# Redesigning a minibinder against quercetin 2,3-dioxygenase

A proline juts from the start of a short helix in this bacterial quercetin 2,3-dioxygenase, its ring offering a small, rigid, nonpolar surface. Together with a neighbouring strand and several loops, that helix formed the site studied here. All structures and binding effects below were computed, and none was measured.

Target sequence: MQRRKFLSSATMASTVAVTAALGTASSEAKAHDRTEKGFVVKAGQSRFGETTRLGGINPNDIKISARDTDGLLTVFEYLGNEKGGPPLHLHPHQDEIFCVIEGRYLFEVGGEKHQLAAGDTIFLPRQVPHTFAQLTEHGKMIFFFQPSGKMEEFFRKLGTLKSEPSPPEGAQLFADHDMQVVGPPLNVD

Starting binder: MTVLERQIKYLDELVKKYGKENPEGFKELKEALEEIKEAIKGETTEEEEKEYQLKLAEAFYVAISLM

This is the structural model for those sequences.
Amino acid sequence: MQRRKFLSSATMASTVAVTAALGTASSEAKAHDRTEKGFVVKAGQSRFGETTRLGGINPNDIKISARDTDGLLTVFEYLGNEKGGPPLHLHPHQDEIFCVIEGRYLFEVGGEKHQLAAGDTIFLPRQVPHTFAQLTEHGKMIFFFQPSGKMEEFFRKLGTLKSEPSPPEGAQLFADHDMQVVGPPLNVD
Amino acid sequence: MTVLERQIKYLDELVKKYGKENPEGFKELKEALEEIKEAIKGETTEEEEKEYQLKLAEAFYVAISLM
């Protein structure tokens, strides 16, 4: 009998939207890695043509990369096709910002809950536990990390998984990308 | 409050809320939680703290499946 328990597929499917929050890039400060030319990334398209689907159904694409900003900023577009969201977690070294474009979301930050709709923006400071849950069947957000840290790598790795990670794999994935899980996801019946 | 303290607080709350309805399912999780609570009363190394944090992170995934 294996005692290395793992989350059910339904639980990991509910927490696939956790993955909407983070990617990684390791940036050592010695070399400048910043574009000197402005550019446009169209809605639904990614910065380098690379596409990612979280849980197989939720597009989550880089719009502005750490490669463009000397590691100071990364920007994602998330299209959520399911309700729910990630477990409660924190980033020791990244601030996170969400702008809701479509749908409704419940956010928790520092123990306080906030409902957001199209046009709303929330700031999630580093070291403060936070999570969210999509309340509508479909939703769309733009979200940012400053600095980018390992967040582009995190989402790339998560987006390549063939199945939901086991509990130890999921916990390790967060820890490997400078995050820590500190509580359960929000319940959205 | 530290990361470990937050994890313990939230996991205690989950066990209290759902453990009575599913005592067999929560038995091992509760035992692991109490073991870690006892272990951290003394000094812990940075490596031990990280290991406890990972175990408690995993426990949240397990607890969700039991609720």
């Amino acid at each position: 009998m294996q005692r290395r328990k793992f989350l059910s597929s339904a639980t990991m499917a509910s927490t696939v939207a956790v993955t909407a929050a983070l990617g990684t890039a390791s940036s050592e400060a010695k070399a400048h890695d910043r574009t000197e030319k402005g550019f446009v990334v169209k809605a639904g398209q990614s910065r380098f043509g690379e596409t990612t689907r979280l849980g197989g159904i939720n597009p989550n694409d880089i719009k502005i990369s750490a490669r463009d900003t000397d590691g100071l900023l990364t920007v994602f577009e998330y299209l959520g096709n399911e309700k729910g969201g990630p477990p409660l977690h924190l980033h020791p070294h990244q601030d996170e910002i969400f702008c809701v474009i479509e749908g409704r979301y419940l956010f928790e930050v520092g123990g306080e809950k906030h409902q957001l709709a199209a046009g709303d923006t929330i700031f999630l400071p580093r070291q403060v536990p936070h999570t969210f849950a999509q309340l509508t069947e479909h939703g769309k957000m733009i979200f940012f990390f400053q600095p980018s840290g390992k967040m582009e790598e995190f989402f790339r790795k998560l987006g390549t998984l063939k199945s939901e990670p086991s509990p130890p794999e999921g916990a390790q994935l967060f820890a490997d990308h400078d995050m820590q899980v500190v509580g359960p996801p929000l319940n959205v019946d | 409050m530290t990361v470990l303290e937050r994890q313990i607080k939230y996991l205690d709350e989950l066990v209290k809320k759902y453990g009575k309805e599913n005592p067999e399912g929560f038995k091992e999780l509760k035992e692991a939680l109490e073991e870690i609570k006892e272990a951290i009363k003394g000094e812990t190394t940075e490596e031990e703290e990280k290991e406890y944090q990972l175990k408690l992170a995993e426990a949240f995934y397990v607890a969700i499946s039991l609720m």

The 67-residue binder approached with its first and third helices. On the first, Val3, Arg6, Tyr10 and Leu14 met target Gln180, Pro129, Leu88 and Pro184, respectively, while Gln7 hydrogen-bonded to the backbone of target Val181. The third helix spanned the target's strand and short helix, including that proline, Pro167.

In each round, a script made replacements in the best design so far, called the parent.

## Round 1: Gly25Asp

Per the model, Gly25Asp probably did not alter affinity for the target. Gly25, in the binder's second helix, had no consistent target contact. The aspartate formed a salt bridge with target Arg3, and the binder shifted position. Exposed charge pairs often gain little because water already solvates both partners, which may explain the outcome. Gly25 stayed.

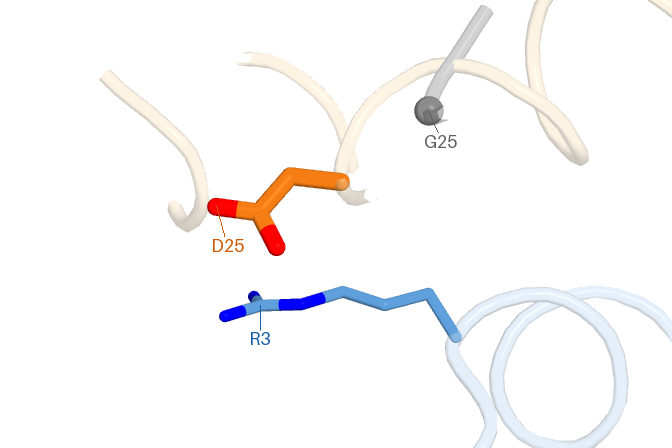
Gly25Asp with target Arg3; close-ups show the old side chain in gray, the new one in orange and target residues in blue. Only one of the repeated predictions is pictured each time, with dashes for its possible hydrogen bonds; the text goes by what most predictions agree on, which may be fewer bonds.

## Round 2: Glu58Leu

Relative to the parent, Glu58Leu made a poorer predicted binder. Glu58, in the third helix, had rested against target Pro167 and Pro168, whereas the leucine variant could not be placed reliably. Leucine might seem a natural partner for proline rings, but glutamate's unbranched stem can also cover them while leaving a charged tip in water. The replacement was dropped.

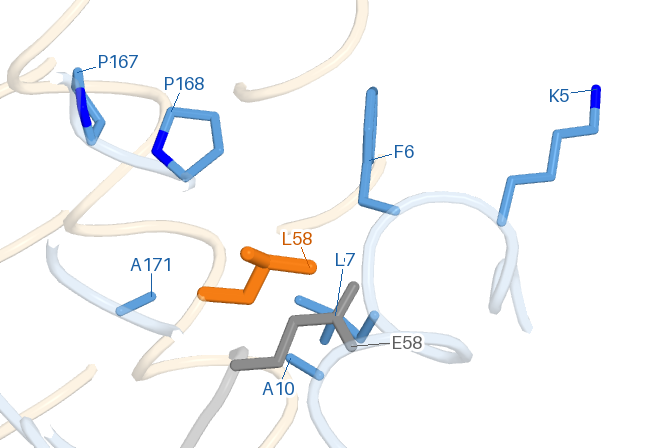
Glu58Leu with nearby target residues, including Pro167, Pro168 and Ala171.

## Round 3: Val3Thr and Tyr61Leu

With Val3Thr and Tyr61Leu together, predicted binding went up. In the first helix, Thr3 kept valine's contact with target Gln180 and added a hydrogen bond to it. In the third, Leu61 retained tyrosine's contacts with target Pro167, Gly170 and Ala171 and also reached Pro87. As the binder shifted, its Met67 met target Pro184 and its Gln53 lost a hydrogen bond to target Gln180.

Threonine offers a hydroxyl in a valine-sized shape, and leucine may have nestled better than a flat ring, but their contributions could not be separated. Both entered the parent.

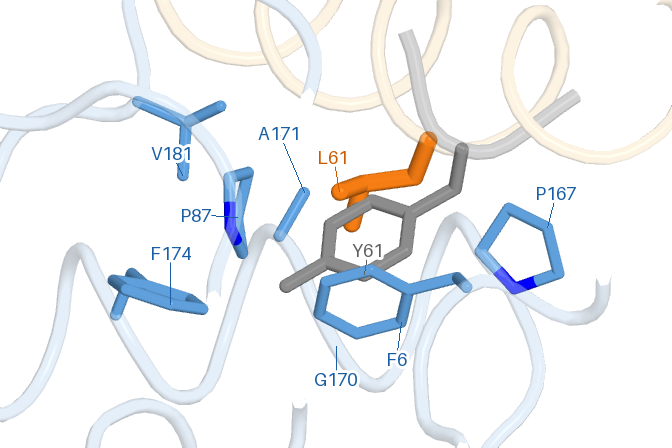
Tyr61Leu with target residues including Pro87, Pro167, Gly170 and Ala171.

## Round 4: Glu58Arg

What Glu58Arg did to predicted binding was reduce it. No dependable arrangement emerged to succeed glutamate's contacts with target Pro167 and Pro168. Arginine also has an unbranched stem, so that feature was evidently insufficient. Since leucine had failed too, the negative charge may have mattered, perhaps because it lay near the start of the target helix, where acidic groups are often favourable. Glu58 remained.

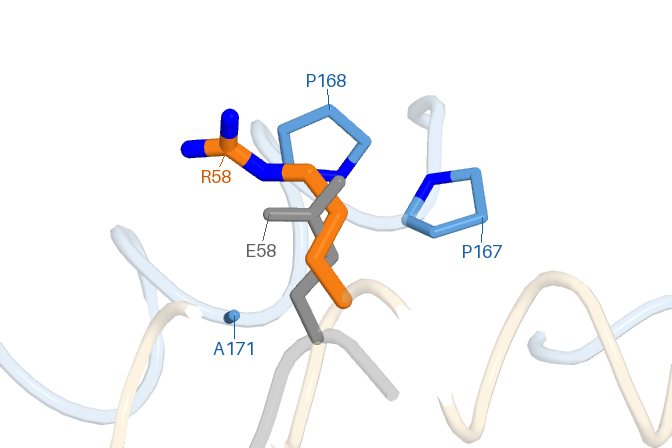
Glu58Arg laid onto the parent's pose, with target Pro167, Pro168 and Ala171.

## Round 5: Leu61Ile

With Leu61Ile engineered in, the target was predicted to find a much looser partner. Leu61 had sat among target Pro87, Pro167, Gly170 and Ala171, but the variant had no trustworthy placement. Isoleucine has the same atoms as leucine, yet branches at the beta carbon, next to the backbone. Tyrosine and leucine both branch farther out, suggesting that this recess poorly tolerated bulk near the binder's helix. Leu61 was kept.

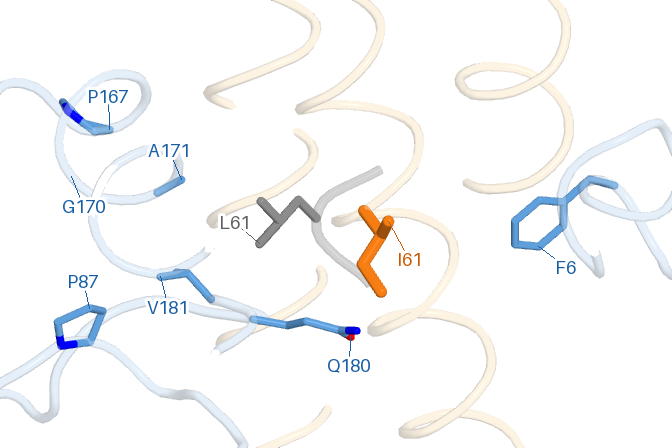
Leu61Ile with target residues including Pro87, Pro167, Gly170 and Ala171.

## Round 6: Leu54Gln and Leu61Val

Leu54Gln with Leu61Val was expected to weaken binding greatly. Leu54, in the third helix, had covered target Ala171 and Gln172, and glutamine made that position polar. Valine both shortened residue 61 and introduced beta branching. The docking became uncertain, and although this fitted the isoleucine result, either replacement could have contributed. Neither was retained.

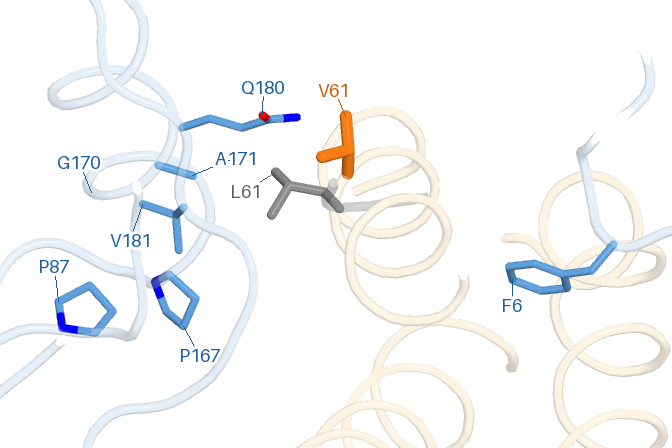
Leu61Val with target residues including Pro87, Pro167, Gly170 and Ala171.

## Round 7: Tyr10His

According to the model, Tyr10His probably lowered affinity sharply. Tyr10 had extended from the first helix onto target Leu88 and Val182, whereas the histidine variant found no convincing fit. A smaller, more polar ring would plausibly cover these hydrophobic side chains less well. The parent kept Tyr10.

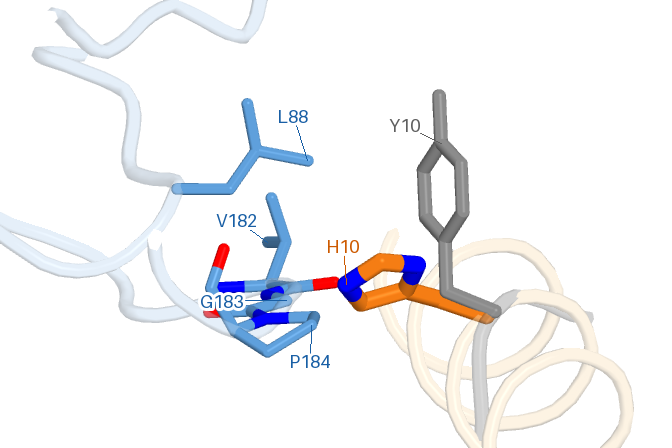
Tyr10His laid onto the parent's pose, with target Leu88, Val182, Gly183 and Pro184.

## Round 8: Phe60His and Leu61Ile

Compared with the parent, Phe60His with Leu61Ile gave a far poorer predicted binder. Phe60, in the third helix, had lain along target Val181, Val182, Gly183 and Pro184, while Leu61 filled the adjacent recess. The variant's position was unresolved. Histidine seemed ill suited to that nonpolar stretch, but Leu61Ile alone had already caused a large predicted loss, so histidine's effect remained unknown. Both were discarded.

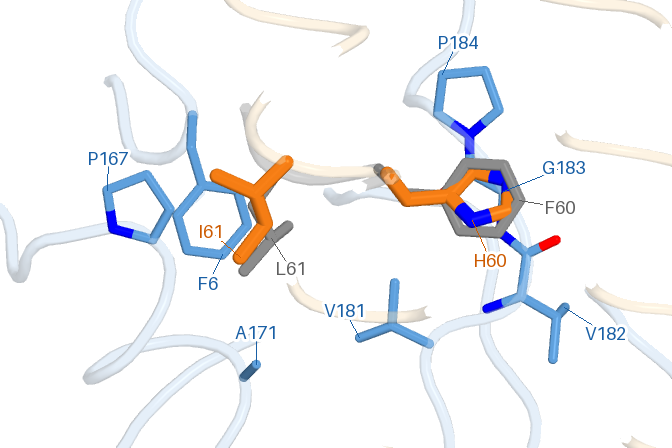
Phe60His and Leu61Ile laid onto the parent's pose, with target residues including Pro167, Ala171 and Val181 through Pro184.

## Round 9: Met67Val

With Met67Val, computed binding went down. Met67, the binder's last residue, had reached target Pro184, but valine made no lasting contact. The binder also moved, separating its Leu54 from target Ala171. The shorter side chain may have lacked the reach to steady this arrangement. Met67 stayed.

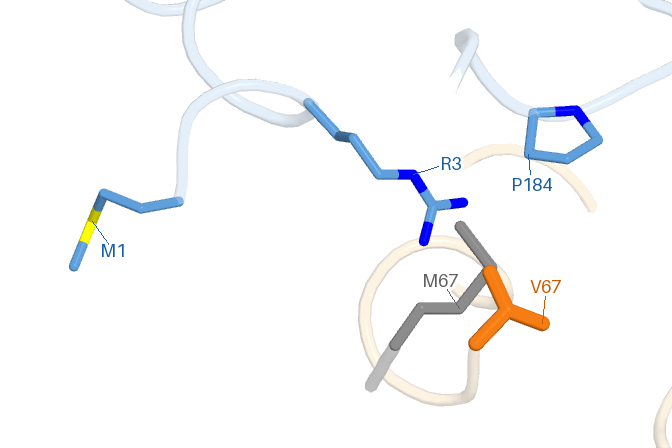
Met67Val with target Met1, Arg3 and Pro184.

## Round 10: Phe60Ile

The modelled effect of Phe60Ile on binding was to improve it. Isoleucine kept contact with target Val182 and Gly183 but gave up Val181 and Pro184. Other binder residues filled in: Tyr10 gained target Gly183 and Pro184, and Leu61 gained Val181. Meanwhile, binder Arg6, Ala57 and Met67 lost touch with target Val182, Val181 and Pro184, respectively.

Removing the bulky ring may have let its neighbours settle more snugly. Isoleucine thus appeared to suit position 60 despite faring badly next door. Ile60 was carried forward.

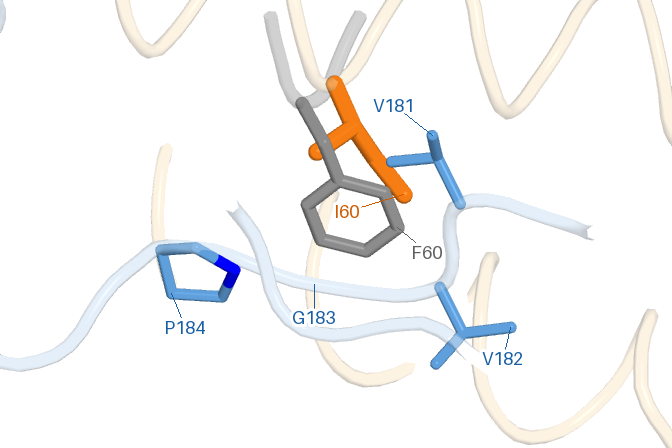
Phe60Ile with target Val181, Val182, Gly183 and Pro184.

## Round 11: Val62Thr

Once Val62Thr was built in, the target had a tighter predicted partner. Both valine and threonine at this third-helix position touched target Pro167, so the contacts did not explain the gain. Threonine preserves valine's shape while exchanging a methyl for a hydroxyl, which might suit a partly exposed edge. Thr62 joined the parent.

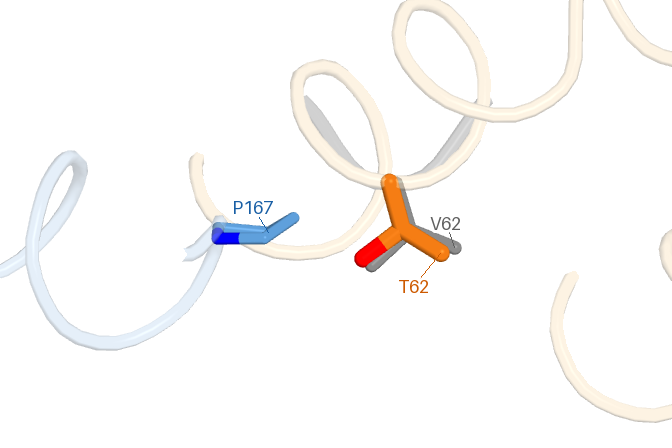
Val62Thr with target Pro167.

## Round 12: Glu58Lys and Ile60Leu

Glu58Lys with Ile60Leu was expected to weaken binding severely. Glu58 had lain against target Pro167 and Pro168, and Ile60 against Val182 and Gly183, but the variant could not be docked with confidence. Lysine reversed the charge, as arginine had, while leucine moved a branch point beside the target strand. Their effects were inseparable, and the parent was unchanged.

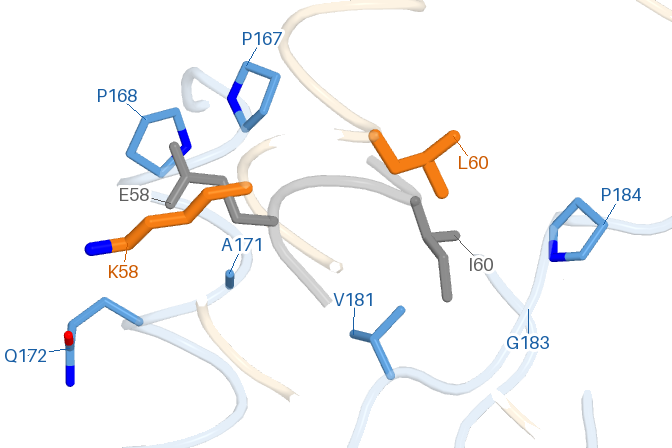
Glu58Lys and Ile60Leu laid onto the parent's pose, with target residues including Pro167, Pro168, Val181 and Gly183.

## Round 13: Ile64Leu

By the model's estimate, Ile64Leu probably left affinity about the same. Near the end of the third helix, isoleucine had touched target Pro184 and Pro185, whereas leucine reached only Pro184. Binder Gln53 came against target Gln180, Thr3 lost its hydrogen bond to that residue, and Tyr10 left target Leu88. Either aliphatic shape apparently served beside this proline loop. Ile64 was retained.

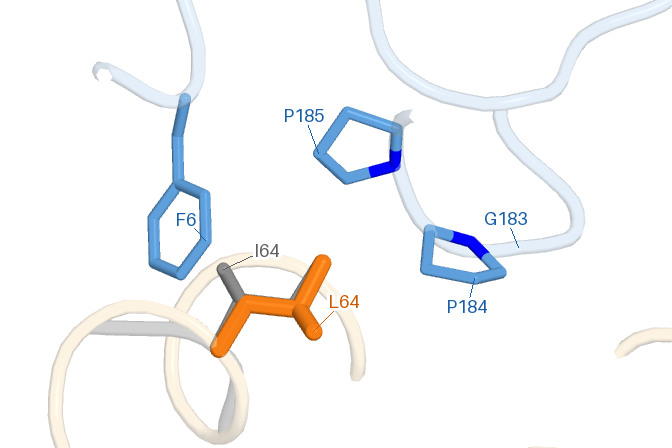
Ile64Leu, with the old binder laid onto the new pose, beside target Phe6, Gly183, Pro184 and Pro185.

## Round 14: Glu58Phe and Leu61Ile

Against the parent, Glu58Phe with Leu61Ile made a much poorer predicted binder. No credible complex replaced the one in which Glu58 and Leu61 had both touched target Pro167. Aromatic rings can stack on proline, but phenylalanine removed the negative charge and did not rescue Leu61Ile. Its own effect could not be judged, and neither replacement was kept.

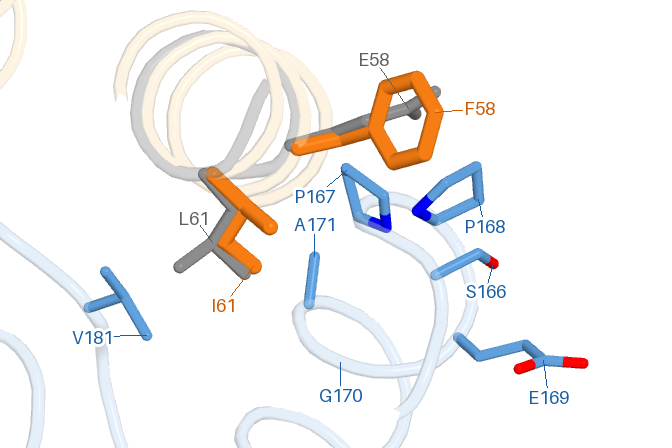
Glu58Phe and Leu61Ile laid onto the parent's pose, with target Ser166 through Ala171 and Val181.

## Round 15: Arg6Tyr

With Arg6Tyr, predicted binding rose substantially. Arg6, in the first helix, had touched only target Pro129, while tyrosine also covered Leu90 and Val182. A broad, rigid ring probably suited this hydrophobic patch better than a flexible, charged chain. Binder Gln53 gained contact with target Gln180, and Thr3 lost its hydrogen bond there, suggesting that the bond was dispensable. Tyr6 was adopted.

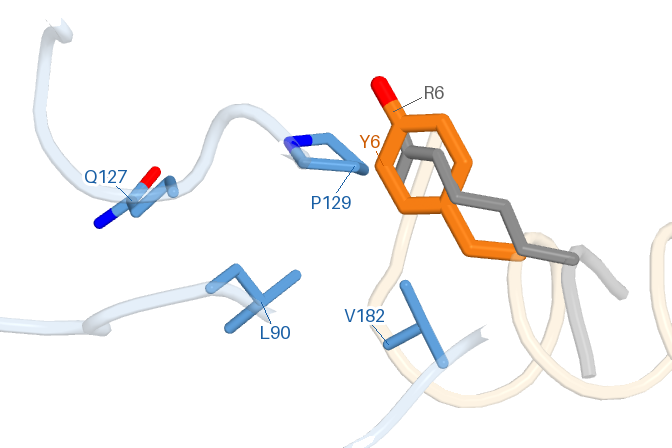
Arg6Tyr with target Leu90, Gln127, Pro129 and Val182.

## The final design

The best design combined Val3Thr, Arg6Tyr, Phe60Ile, Tyr61Leu and Val62Thr. It had a confidently modelled interface and was predicted to bind far better than the starting binder.

Final binder: MTTLEYQIKYLDELVKKYGKENPEGFKELKEALEEIKEAIKGETTEEEEKEYQLKLAEAILTAISLM

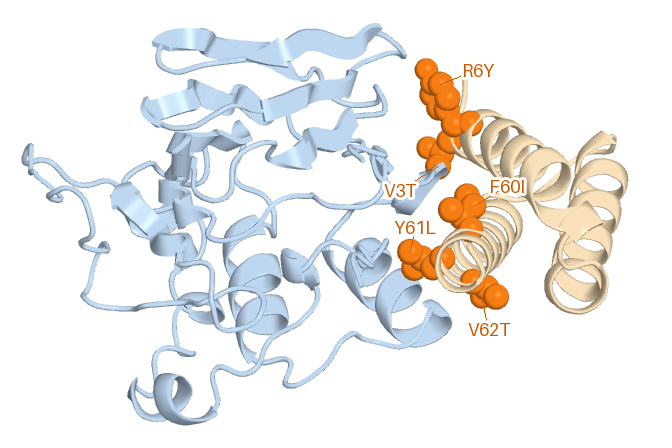
The final complex, with the target in pale blue, the binder in pale orange and side chains that differ from the start as orange spheres.

## What this target wants from a binder

On the binder's first helix, the predictions favoured large aromatics: Tyr6 over target Leu90, Pro129 and Val182, and Tyr10 over target Leu88 and Val182 through Pro184. Binder Gln7's backbone hydrogen bond to target Val181 and Leu14's contact with target Pro184 persisted, though neither was tested. Thr3 lay beside target Gln180, with its individual value unknown.

On the third helix, they favoured precise aliphatic shapes: Ile60 against target Val182 and Gly183, and Leu61 in the recess lined by target Pro87, Pro167, Gly170, Ala171 and Val181. Around target Pro167, they preferred acidic Glu58 and small, polar Thr62. Binder position 64 accepted isoleucine or leucine.

The predictions argued against beta branching at binder position 61, histidine at 10, valine at 67 and giving up glutamate at 58. Overall, they favoured well-fitted cover for the target's nonpolar surfaces, while the added peripheral salt bridge brought no evident benefit.